Researcher: Which surface does this antibody Fv cover on its target, the cellobiose-specific PTS IIB component from Clostridiaceae?

The target sequence is: MVNILLVCNAGMSTSILVEKMKKAAAEKGIEAKIWALSSVEAKKTKEEVDVVLVAPQLKFAAKDIQNSFKDKPLGVIDMRIYGTIDGVGALEQAVNLIK

The starting Fv is: VH: EVQLVESGGGLVQPGGSLRLSCAASGFTISDYYMNWVRQAPGKGLEWVGEIQSKQLNSTTHYAESVKGRFTISRDDSKNSLYLQMNSLKTEDTAVYYCARLQNGYIVENFKYDTKAPWGQGTTVTVSS VL: DIVMTQTPLSLSVTPGQPASISCKSSQSLLFAGLNGFLNWVLQKPGQSPQRLIYEVSNRDSGVPDRFSGSGSGTDFTLKISRVEAEDVGVYYCMQLLRLDTFGQGTKLEIK

In silico complex, binder last:
Amino acid sequence: MVNILLVCNAGMSTSILVEKMKKAAAEKGIEAKIWALSSVEAKKTKEEVDVVLVAPQLKFAAKDIQNSFKDKPLGVIDMRIYGTIDGVGALEQAVNLIK
Amino acid sequence: EVQLVESGGGLVQPGGSLRLSCAASGFTISDYYMNWVRQAPGKGLEWVGEIQSKQLNSTTHYAESVKGRFTISRDDSKNSLYLQMNSLKTEDTAVYYCARLQNGYIVENFKYDTKAPWGQGTTVTVSS
Amino acid sequence: DIVMTQTPLSLSVTPGQPASISCKSSQSLLFAGLNGFLNWVLQKPGQSPQRLIYEVSNRDSGVPDRFSGSGSGTDFTLKISRVEAEDVGVYYCMQLLRLDTFGQGTKLEIK
Repeated sequence: MVNILLVCNAGMSTSILVEKMKKAAAEKGIEAKIWALSSVEAKKTKEEVDVVLVAPQLKFAAKDIQNSFKDKPLGVIDMRIYGTIDGVGALEQAVNLIK
Repeated sequence: EVQLVESGGGLVQPGGSLRLSCAASGFTISDYYMNWVRQAPGKGLEWVGEIQSKQLNSTTHYAESVKGRFTISRDDSKNSLYLQMNSLKTEDTAVYYCARLQNGYIVENFKYDTKAPWGQGTTVTVSS
Repeated sequence: DIVMTQTPLSLSVTPGQPASISCKSSQSLLFAGLNGFLNWVLQKPGQSPQRLIYEVSNRDSGVPDRFSGSGSGTDFTLKISRVEAEDVGVYYCMQLLRLDTFGQGTKLEIK
């Protein structure tokens, strides 16, 4: 089980991206929990997290978010992956951060 | 100090091949998109192609004018980028630059976002 | 292909005067609410190109604050508030949304 947290401050595109990432994980046989939180919610979460993906709009806050997830891989979602709602690409980005 | 240094340019006949190299220092090239850009004599800049970061599975894309003839690769152990050019044409005559055009996606690399190096260029001349 | 069109293609400016370069894309570069797919590049005489502005409006390290970028969608502008002799060269806009393309370039000269 890989716990993948996406951090964004707004809405619909990220929810769709999470659902596409879940579909990609199922198709690849990867057992993953994938969800999204705002930056405020992410700093308060008690859930187990293995890797954090930050939406490109929050790039400037990424160091601050990292402080809430010390020792966890964290990366900013590639702008093209985020903009095309590329679930396969986002999942691969998360998995490659863990290595 | 971030730096890119191209080499391998030269004179070649139409239909020939050349391999250009780009040695990177001061940053890890596999963490970034890396690009080849060319400039024909007296002309503007033309994007040739990209190789995406290792995090994005090192996917390559090419301008239509070179697709099928040029191949971009990267050797992570040598921190080097390559351009294999086959079936060369006279319109491929240009100065070839390697360049980092996009910023990074890994927090530890954000310090390099304001440093977008281009190499000095290497000249390829394709003529009979 | 996304075509990038610069105007003017040539500028001759008295030192100390402002300059403005327009860049228009054939397709919107505003993509899923993201507006960061436009850079400005300067090639000084006899030199390699160098990035000036990234993600529409951010100056690279060492770029003077007299340079500013703005715009969204299809319309982008590079402004130089007070042109200096060292600013001569060819300015390119470029899009990084899809299969990266450059504008034609704008040659800036001192009058």

Modeller: It covers the stretch from Val76 to Thr84, flanked by the Lys59 and Gln93 helices. Binder residues carry HC or LC for heavy or light chain, and unlabelled residues are the target's. Numbering is sequential along each chain, without an antibody scheme. All structures and binding changes here are computed predictions, not measurements.

Researcher: What does HC p.Tyr105Arg do?

Modeller: It is predicted to destabilize the complex, so the starting Fv remains the parent, our best design so far. This CDR-H3 tyrosine pairs backbones with Val76 and both hydrogen-bonds to and rests against Asp78. Arginine might seem suited to aspartate, but the mutant cannot be placed reliably, leaving its contacts unknown.

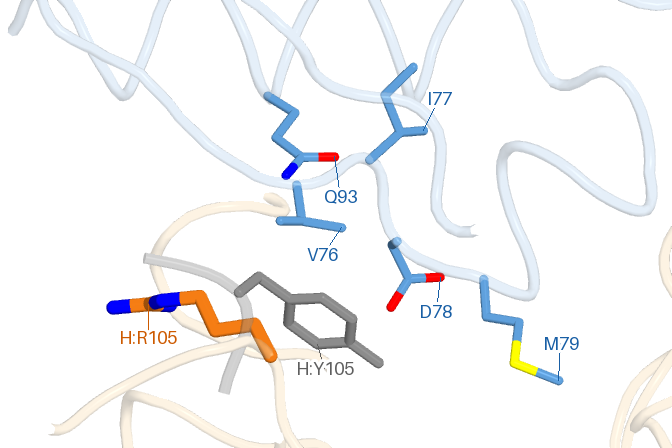
HC p.Tyr105Arg near Val76 and Asp78, with the old side chain gray, the new one orange and target residues blue. Each close-up shows one of several predicted models, with close polar atoms joined by dashes; the text follows the consensus of the predictions, so the two can differ.

Researcher: What about HC p.Tyr33Lys, p.Val107Ile and p.Phe110Trp with LC p.Leu97Tyr?

Modeller: Predicted binding is reduced, and none is kept. In the parent, HC Tyr33 hydrogen-bonds to Asp78, HC Val107 and HC Phe110 lie against the Lys59 helix, and the LC Leu97 backbone bonds to Arg80. The mutant's arrangement is uncertain, and no single mutation can be blamed.

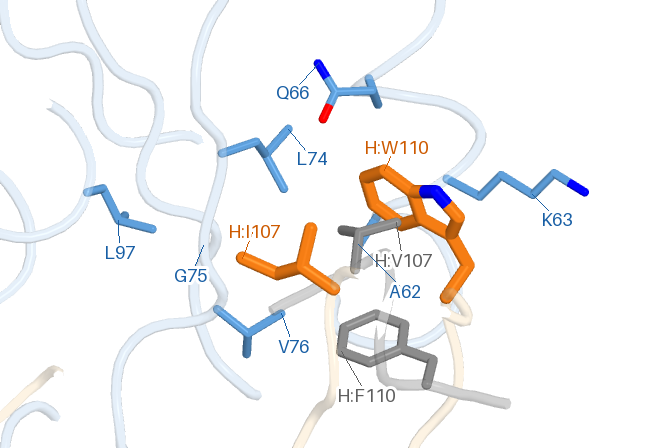
HC p.Phe110Trp and p.Val107Ile near Ala62, Lys63 and Val76.

Researcher: And LC p.Phe31Ile?

Modeller: This is a far better predicted binder and becomes the parent. In CDR-L1, phenylalanine touches Gly83 and Thr84, while isoleucine touches only Gly83. Elsewhere, HC Tyr105 gains packing with Val76, HC Phe110 with Lys63, and HC Tyr112 with Phe60. Removing the bulky ring may let the whole Fv settle better.

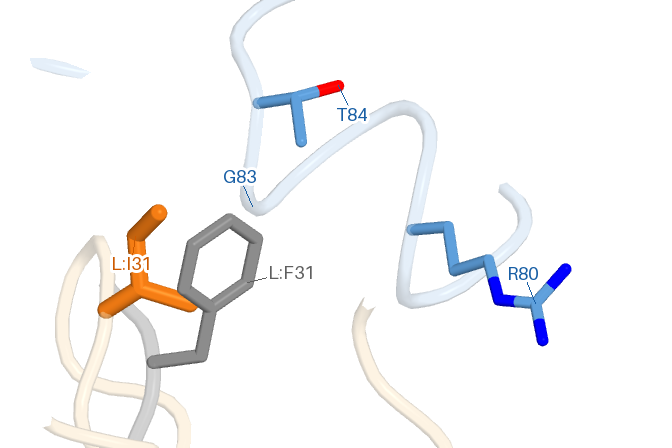
LC p.Phe31Ile beside Gly83 and Thr84.

Researcher: How does HC p.Tyr112Phe fare?

Modeller: Predicted binding is essentially unchanged, so tyrosine stays. Either ring in CDR-H3 lies against Lys59 and Phe60, suggesting that the hydroxyl adds little.

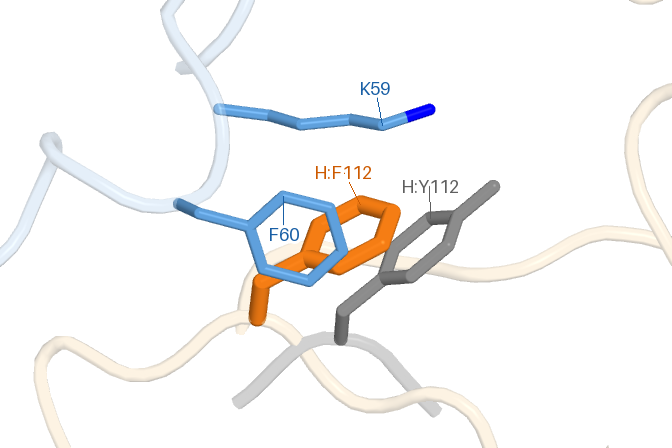
HC p.Tyr112Phe beside Lys59 and Phe60.

Researcher: What happens with HC p.Tyr33Arg?

Modeller: The mutant is a comparable predicted binder and is not kept. This CDR-H1 position trades its hydrogen bond and packing with Asp78 for contact with Arg80, bringing positive charges together. LC Leu96 loses its bond to Arg80, while LC Ala32 leaves Gly83 and gains a backbone hydrogen bond to Gln57. The contacts do not make clear why this costs so little.

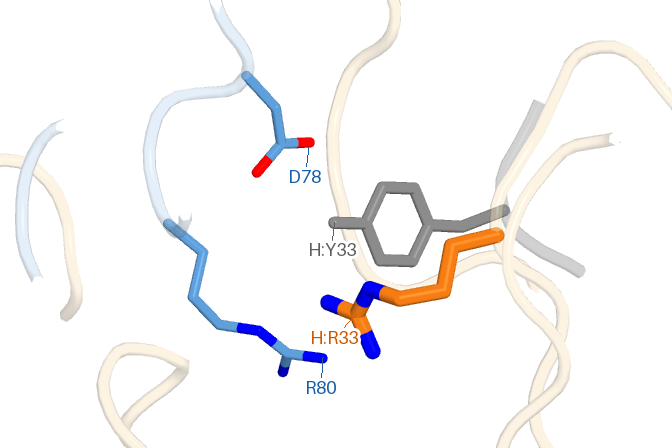
HC p.Tyr33Arg near Asp78 and Arg80.

Researcher: And LC p.Leu30Val?

Modeller: Predicted binding is reduced, so leucine stays. Neither residue makes lasting contact with the target, and a new contact between LC Ile31 and Thr84 does not explain the loss. Perhaps leucine supports the shape of CDR-L1.

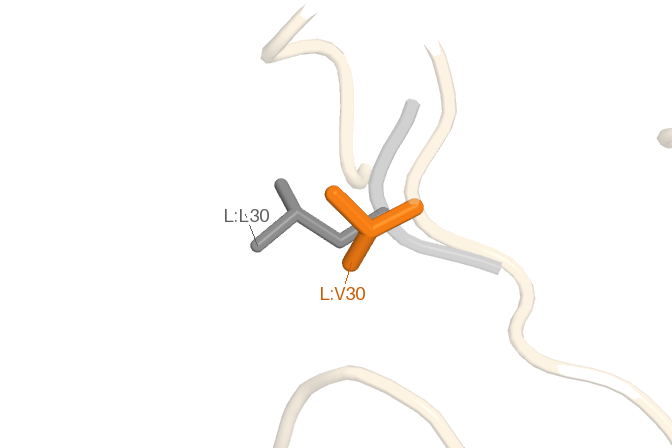
LC p.Leu30Val, with no target residue near enough to show.

Researcher: What does LC p.Ala32Gly do?

Modeller: It is predicted to stabilize the complex and is carried forward. Alanine sits against Tyr82 and Gly83, whereas glycine only grazes them and Gln57, and HC Phe110 loses contact with Lys63. These losses do not explain a gain, though glycine's backbone freedom might ease the loop.

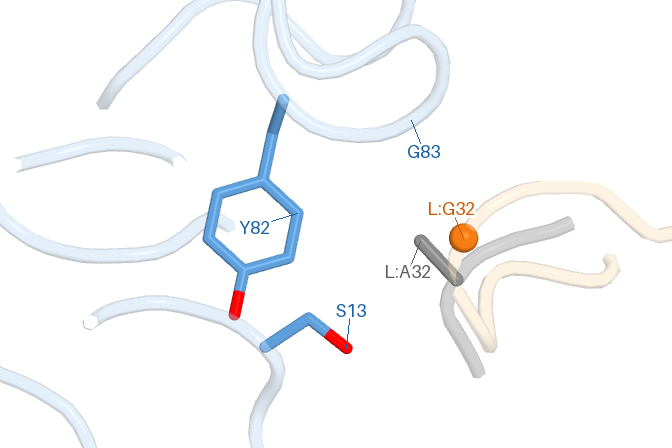
LC p.Ala32Gly near Tyr82 and Gly83.

Researcher: What about combining LC p.Ile31Phe, p.Phe37Tyr, p.Glu55Asp and p.Leu97Trp?

Modeller: That gives a poorer predicted binder, and the parent stands. LC Phe31 still meets Gly83, and LC Asp55 in CDR-L2 preserves a salt bridge to Lys59. LC Tyr37 adds a hydrogen bond to the Met79 backbone, and LC Trp97 adds packing against Gly83 and Thr84. The returning LC Phe31 is a plausible cause, but this mutant does not isolate it.

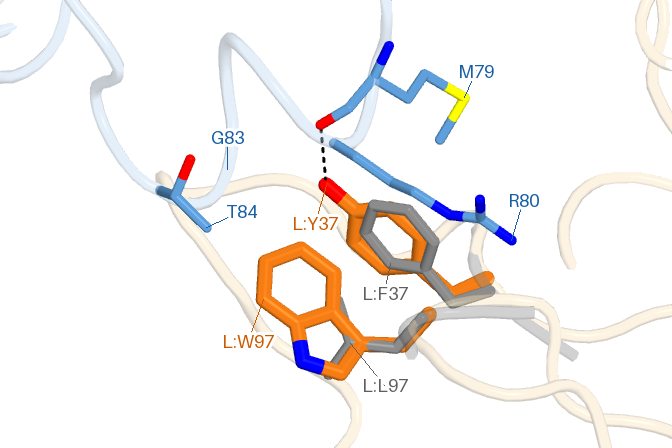
LC p.Phe37Tyr and p.Leu97Trp near Met79, Arg80, Gly83 and Thr84.

Researcher: And LC p.Gly36Asn?

Modeller: Predicted binding is about the same, so glycine remains. Asparagine turns a glancing CDR-L1 contact with Met79 into a fuller one, and HC Phe110 regains Lys63, without evident benefit.

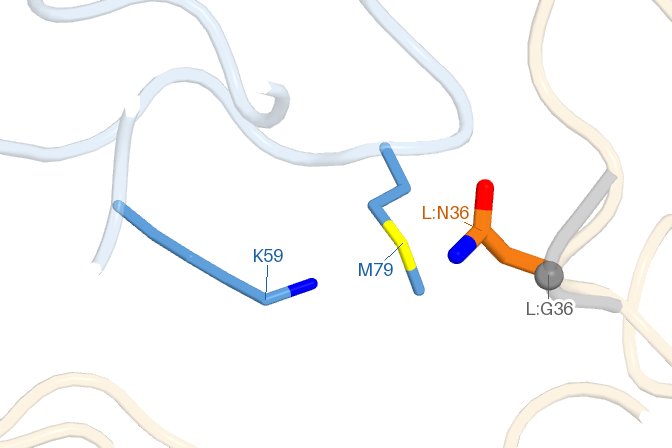
LC p.Gly36Asn near Lys59 and Met79.

Researcher: How does LC p.Ile31Leu compare?

Modeller: It is a similar predicted binder, and isoleucine stays. Leucine keeps Gly83 and also reaches Thr84, as the starting phenylalanine does. Touching Thr84 is therefore unlikely to be the ring's drawback.

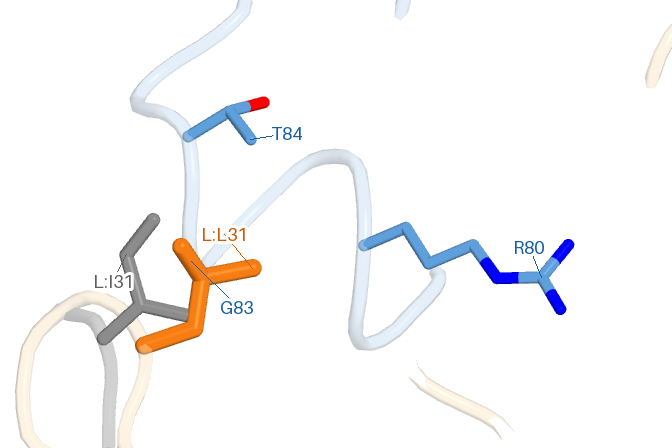
LC p.Ile31Leu beside Gly83 and Thr84.

Researcher: What about LC p.Phe37Tyr alone?

Modeller: Predicted binding holds level, and the mutation is not adopted. The CDR-L1 ring stays against Met79, exchanging Arg80 packing for hydrogen bonds to the Met79 and Gly83 backbones. Those may only repay the cost of taking a hydroxyl out of water. Alone, this mutation does not reproduce the combined mutant's loss.

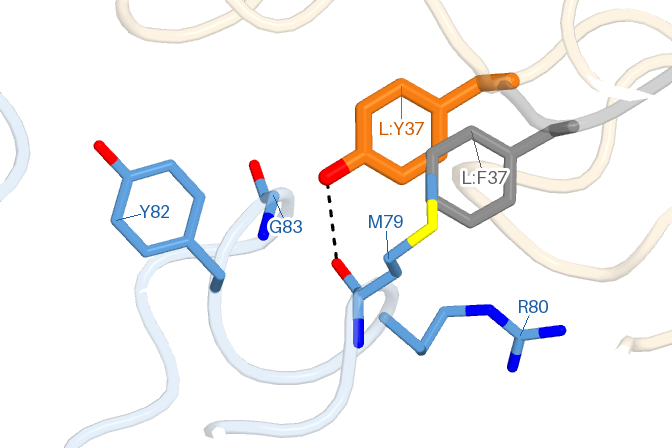
LC p.Phe37Tyr beside Met79, Arg80 and Gly83.

Researcher: And LC p.Leu96Gln?

Modeller: It is predicted to destabilize the complex, so leucine remains. The backbone hydrogen bond from this CDR-L3 position to Arg80 survives, and LC Leu99 adds another, so the contacts leave the loss unexplained. A hydrophobic side chain may support the loop better than a polar amide.

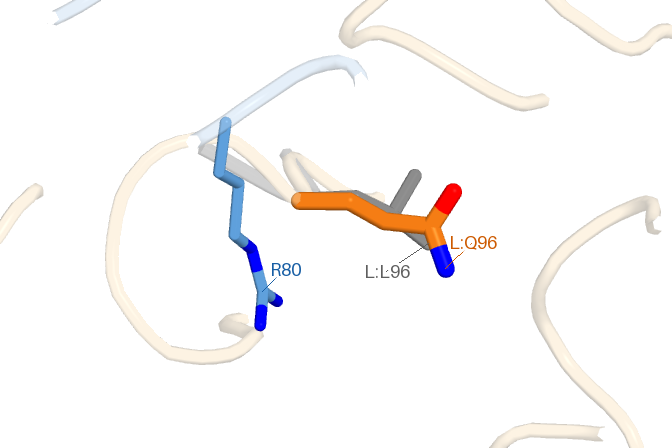
LC p.Leu96Gln near Arg80.

Researcher: What happens with HC p.Gln52Arg and p.Gln55Glu plus LC p.Ile31Gln and p.Gly32Ala?

Modeller: Predicted binding is improved, making this the parent. In CDR-H2, HC Arg52 puts a like charge near Arg80, which glutamine only brushes, while HC Glu55 retains contacts with Gln93, Asn96 and Leu97. LC Gln31 keeps Gly83, and LC Ala32 again rests against Tyr82 and Gly83. HC Leu56 gains packing with Ile81, as does HC Asn57 with Glu92, and HC Tyr105 bonds to the Lys59 backbone. The credit belongs to the set as a whole.

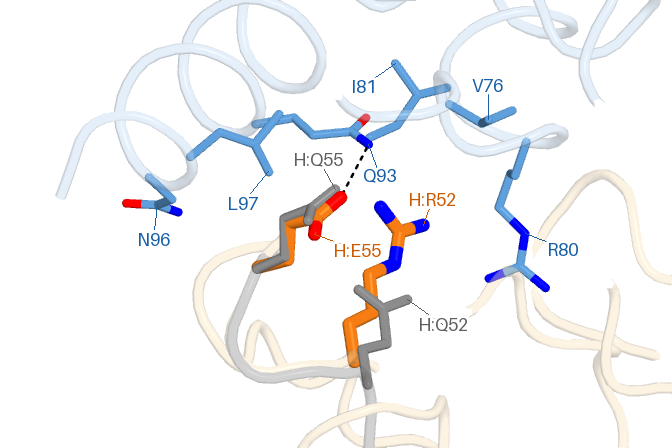
HC p.Gln55Glu and p.Gln52Arg near Arg80, Gln93, Asn96 and Leu97.

Researcher: What does LC p.Asp100Ser do?

Modeller: Predicted binding is effectively unchanged, and aspartate stays. Serine gives up the CDR-L3 salt bridge and scarcely reaches Arg80, but the LC Arg98 backbone gains a hydrogen bond to that residue, which may compensate.

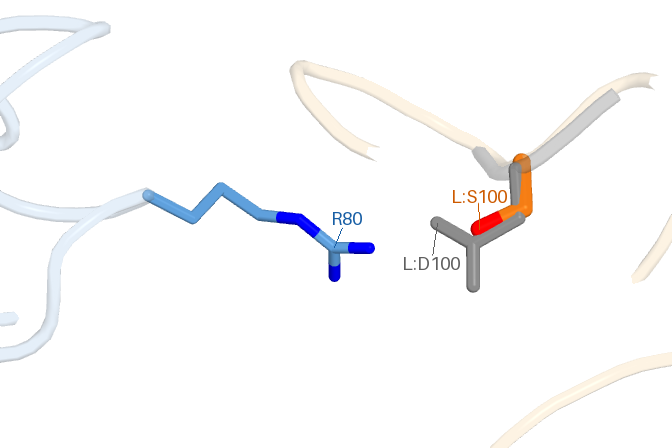
LC p.Asp100Ser near Arg80.

Researcher: And HC p.Leu56Ala?

Modeller: This mutant is a poorer predicted binder and is set aside. The CDR-H2 leucine nestles against Asp78, Ile81 and Gln93, whereas alanine has no persistent contact. HC Asn57 also loses its hydrogen bond to Asn96. A methyl group is probably too short to fill this space.

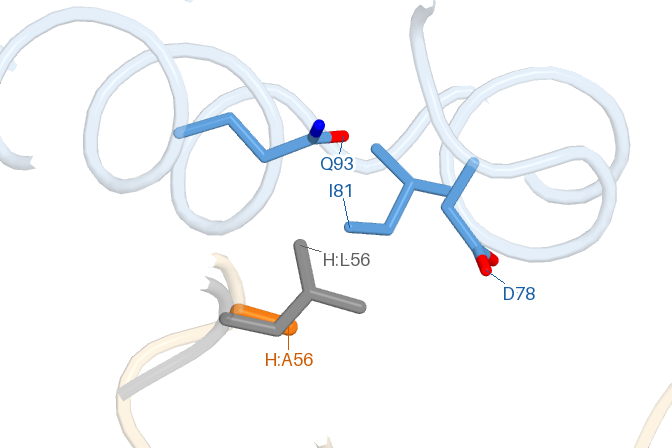
HC p.Leu56Ala near Asp78, Ile81 and Gln93.

Researcher: How does LC p.Leu96Trp fare?

Modeller: Predicted binding stays about level, so the parent is retained. Tryptophan keeps the backbone bond to Arg80 and adds contact with Met79. Taken with glutamine's result, this suggests that hydrophobic character matters more here than size.

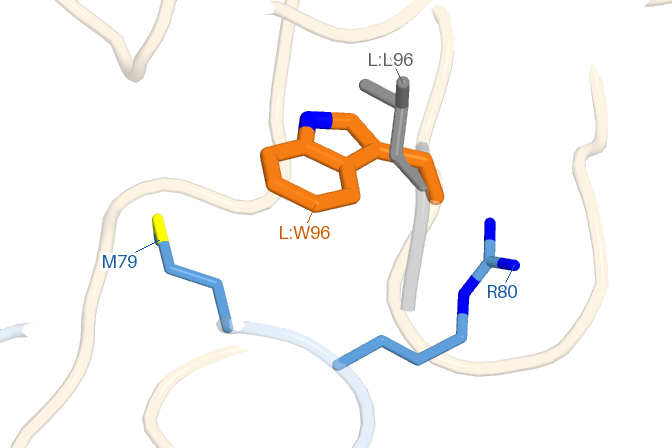
LC p.Leu96Trp near Met79 and Arg80.

Researcher: Which design comes out best overall?

Modeller: The one differing from the start by HC p.Gln52Arg, HC p.Gln55Glu and LC p.Phe31Gln, with LC Ala32 restored. It is a far better predicted binder than the start, with a confidently modelled interface.

Its sequence is: VH: EVQLVESGGGLVQPGGSLRLSCAASGFTISDYYMNWVRQAPGKGLEWVGEIRSKELNSTTHYAESVKGRFTISRDDSKNSLYLQMNSLKTEDTAVYYCARLQNGYIVENFKYDTKAPWGQGTTVTVSS VL: DIVMTQTPLSLSVTPGQPASISCKSSQSLLQAGLNGFLNWVLQKPGQSPQRLIYEVSNRDSGVPDRFSGSGSGTDFTLKISRVEAEDVGVYYCMQLLRLDTFGQGTKLEIK

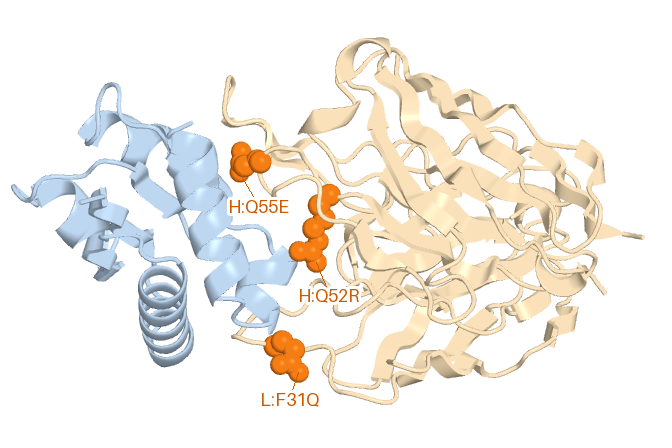
The whole final complex, with the target pale blue, the binder pale orange and side chains differing from the start as orange spheres.

Researcher: So what does this target want from a binder?

Modeller: The predictions favor a non-aromatic residue at LC 31, facing Gly83: isoleucine or leucine, or glutamine as tested in combination. They favor leucine's reach at HC 56, against Asp78 and Ile81, and a hydrophobic residue at LC 96. CDR-H3 covers the Lys59 helix with the rings of HC Tyr105, HC Phe110 and HC Tyr112, while LC Leu34 and LC Phe37 cover Met79. The polar HC Glu55 and HC Asn57 hydrogen-bond to the Gln93 helix.

Arg80 is held by the CDR-L3 backbone and by HC Glu50 and LC Asp100, although the latter's salt bridge appears replaceable. The predictions disfavor phenylalanine at LC 31, arginine at HC 105, alanine at HC 56, glutamine at LC 96 and valine at LC 30, even though that position lies off the interface. Extra contacts around Met79 bring no predicted gain by themselves.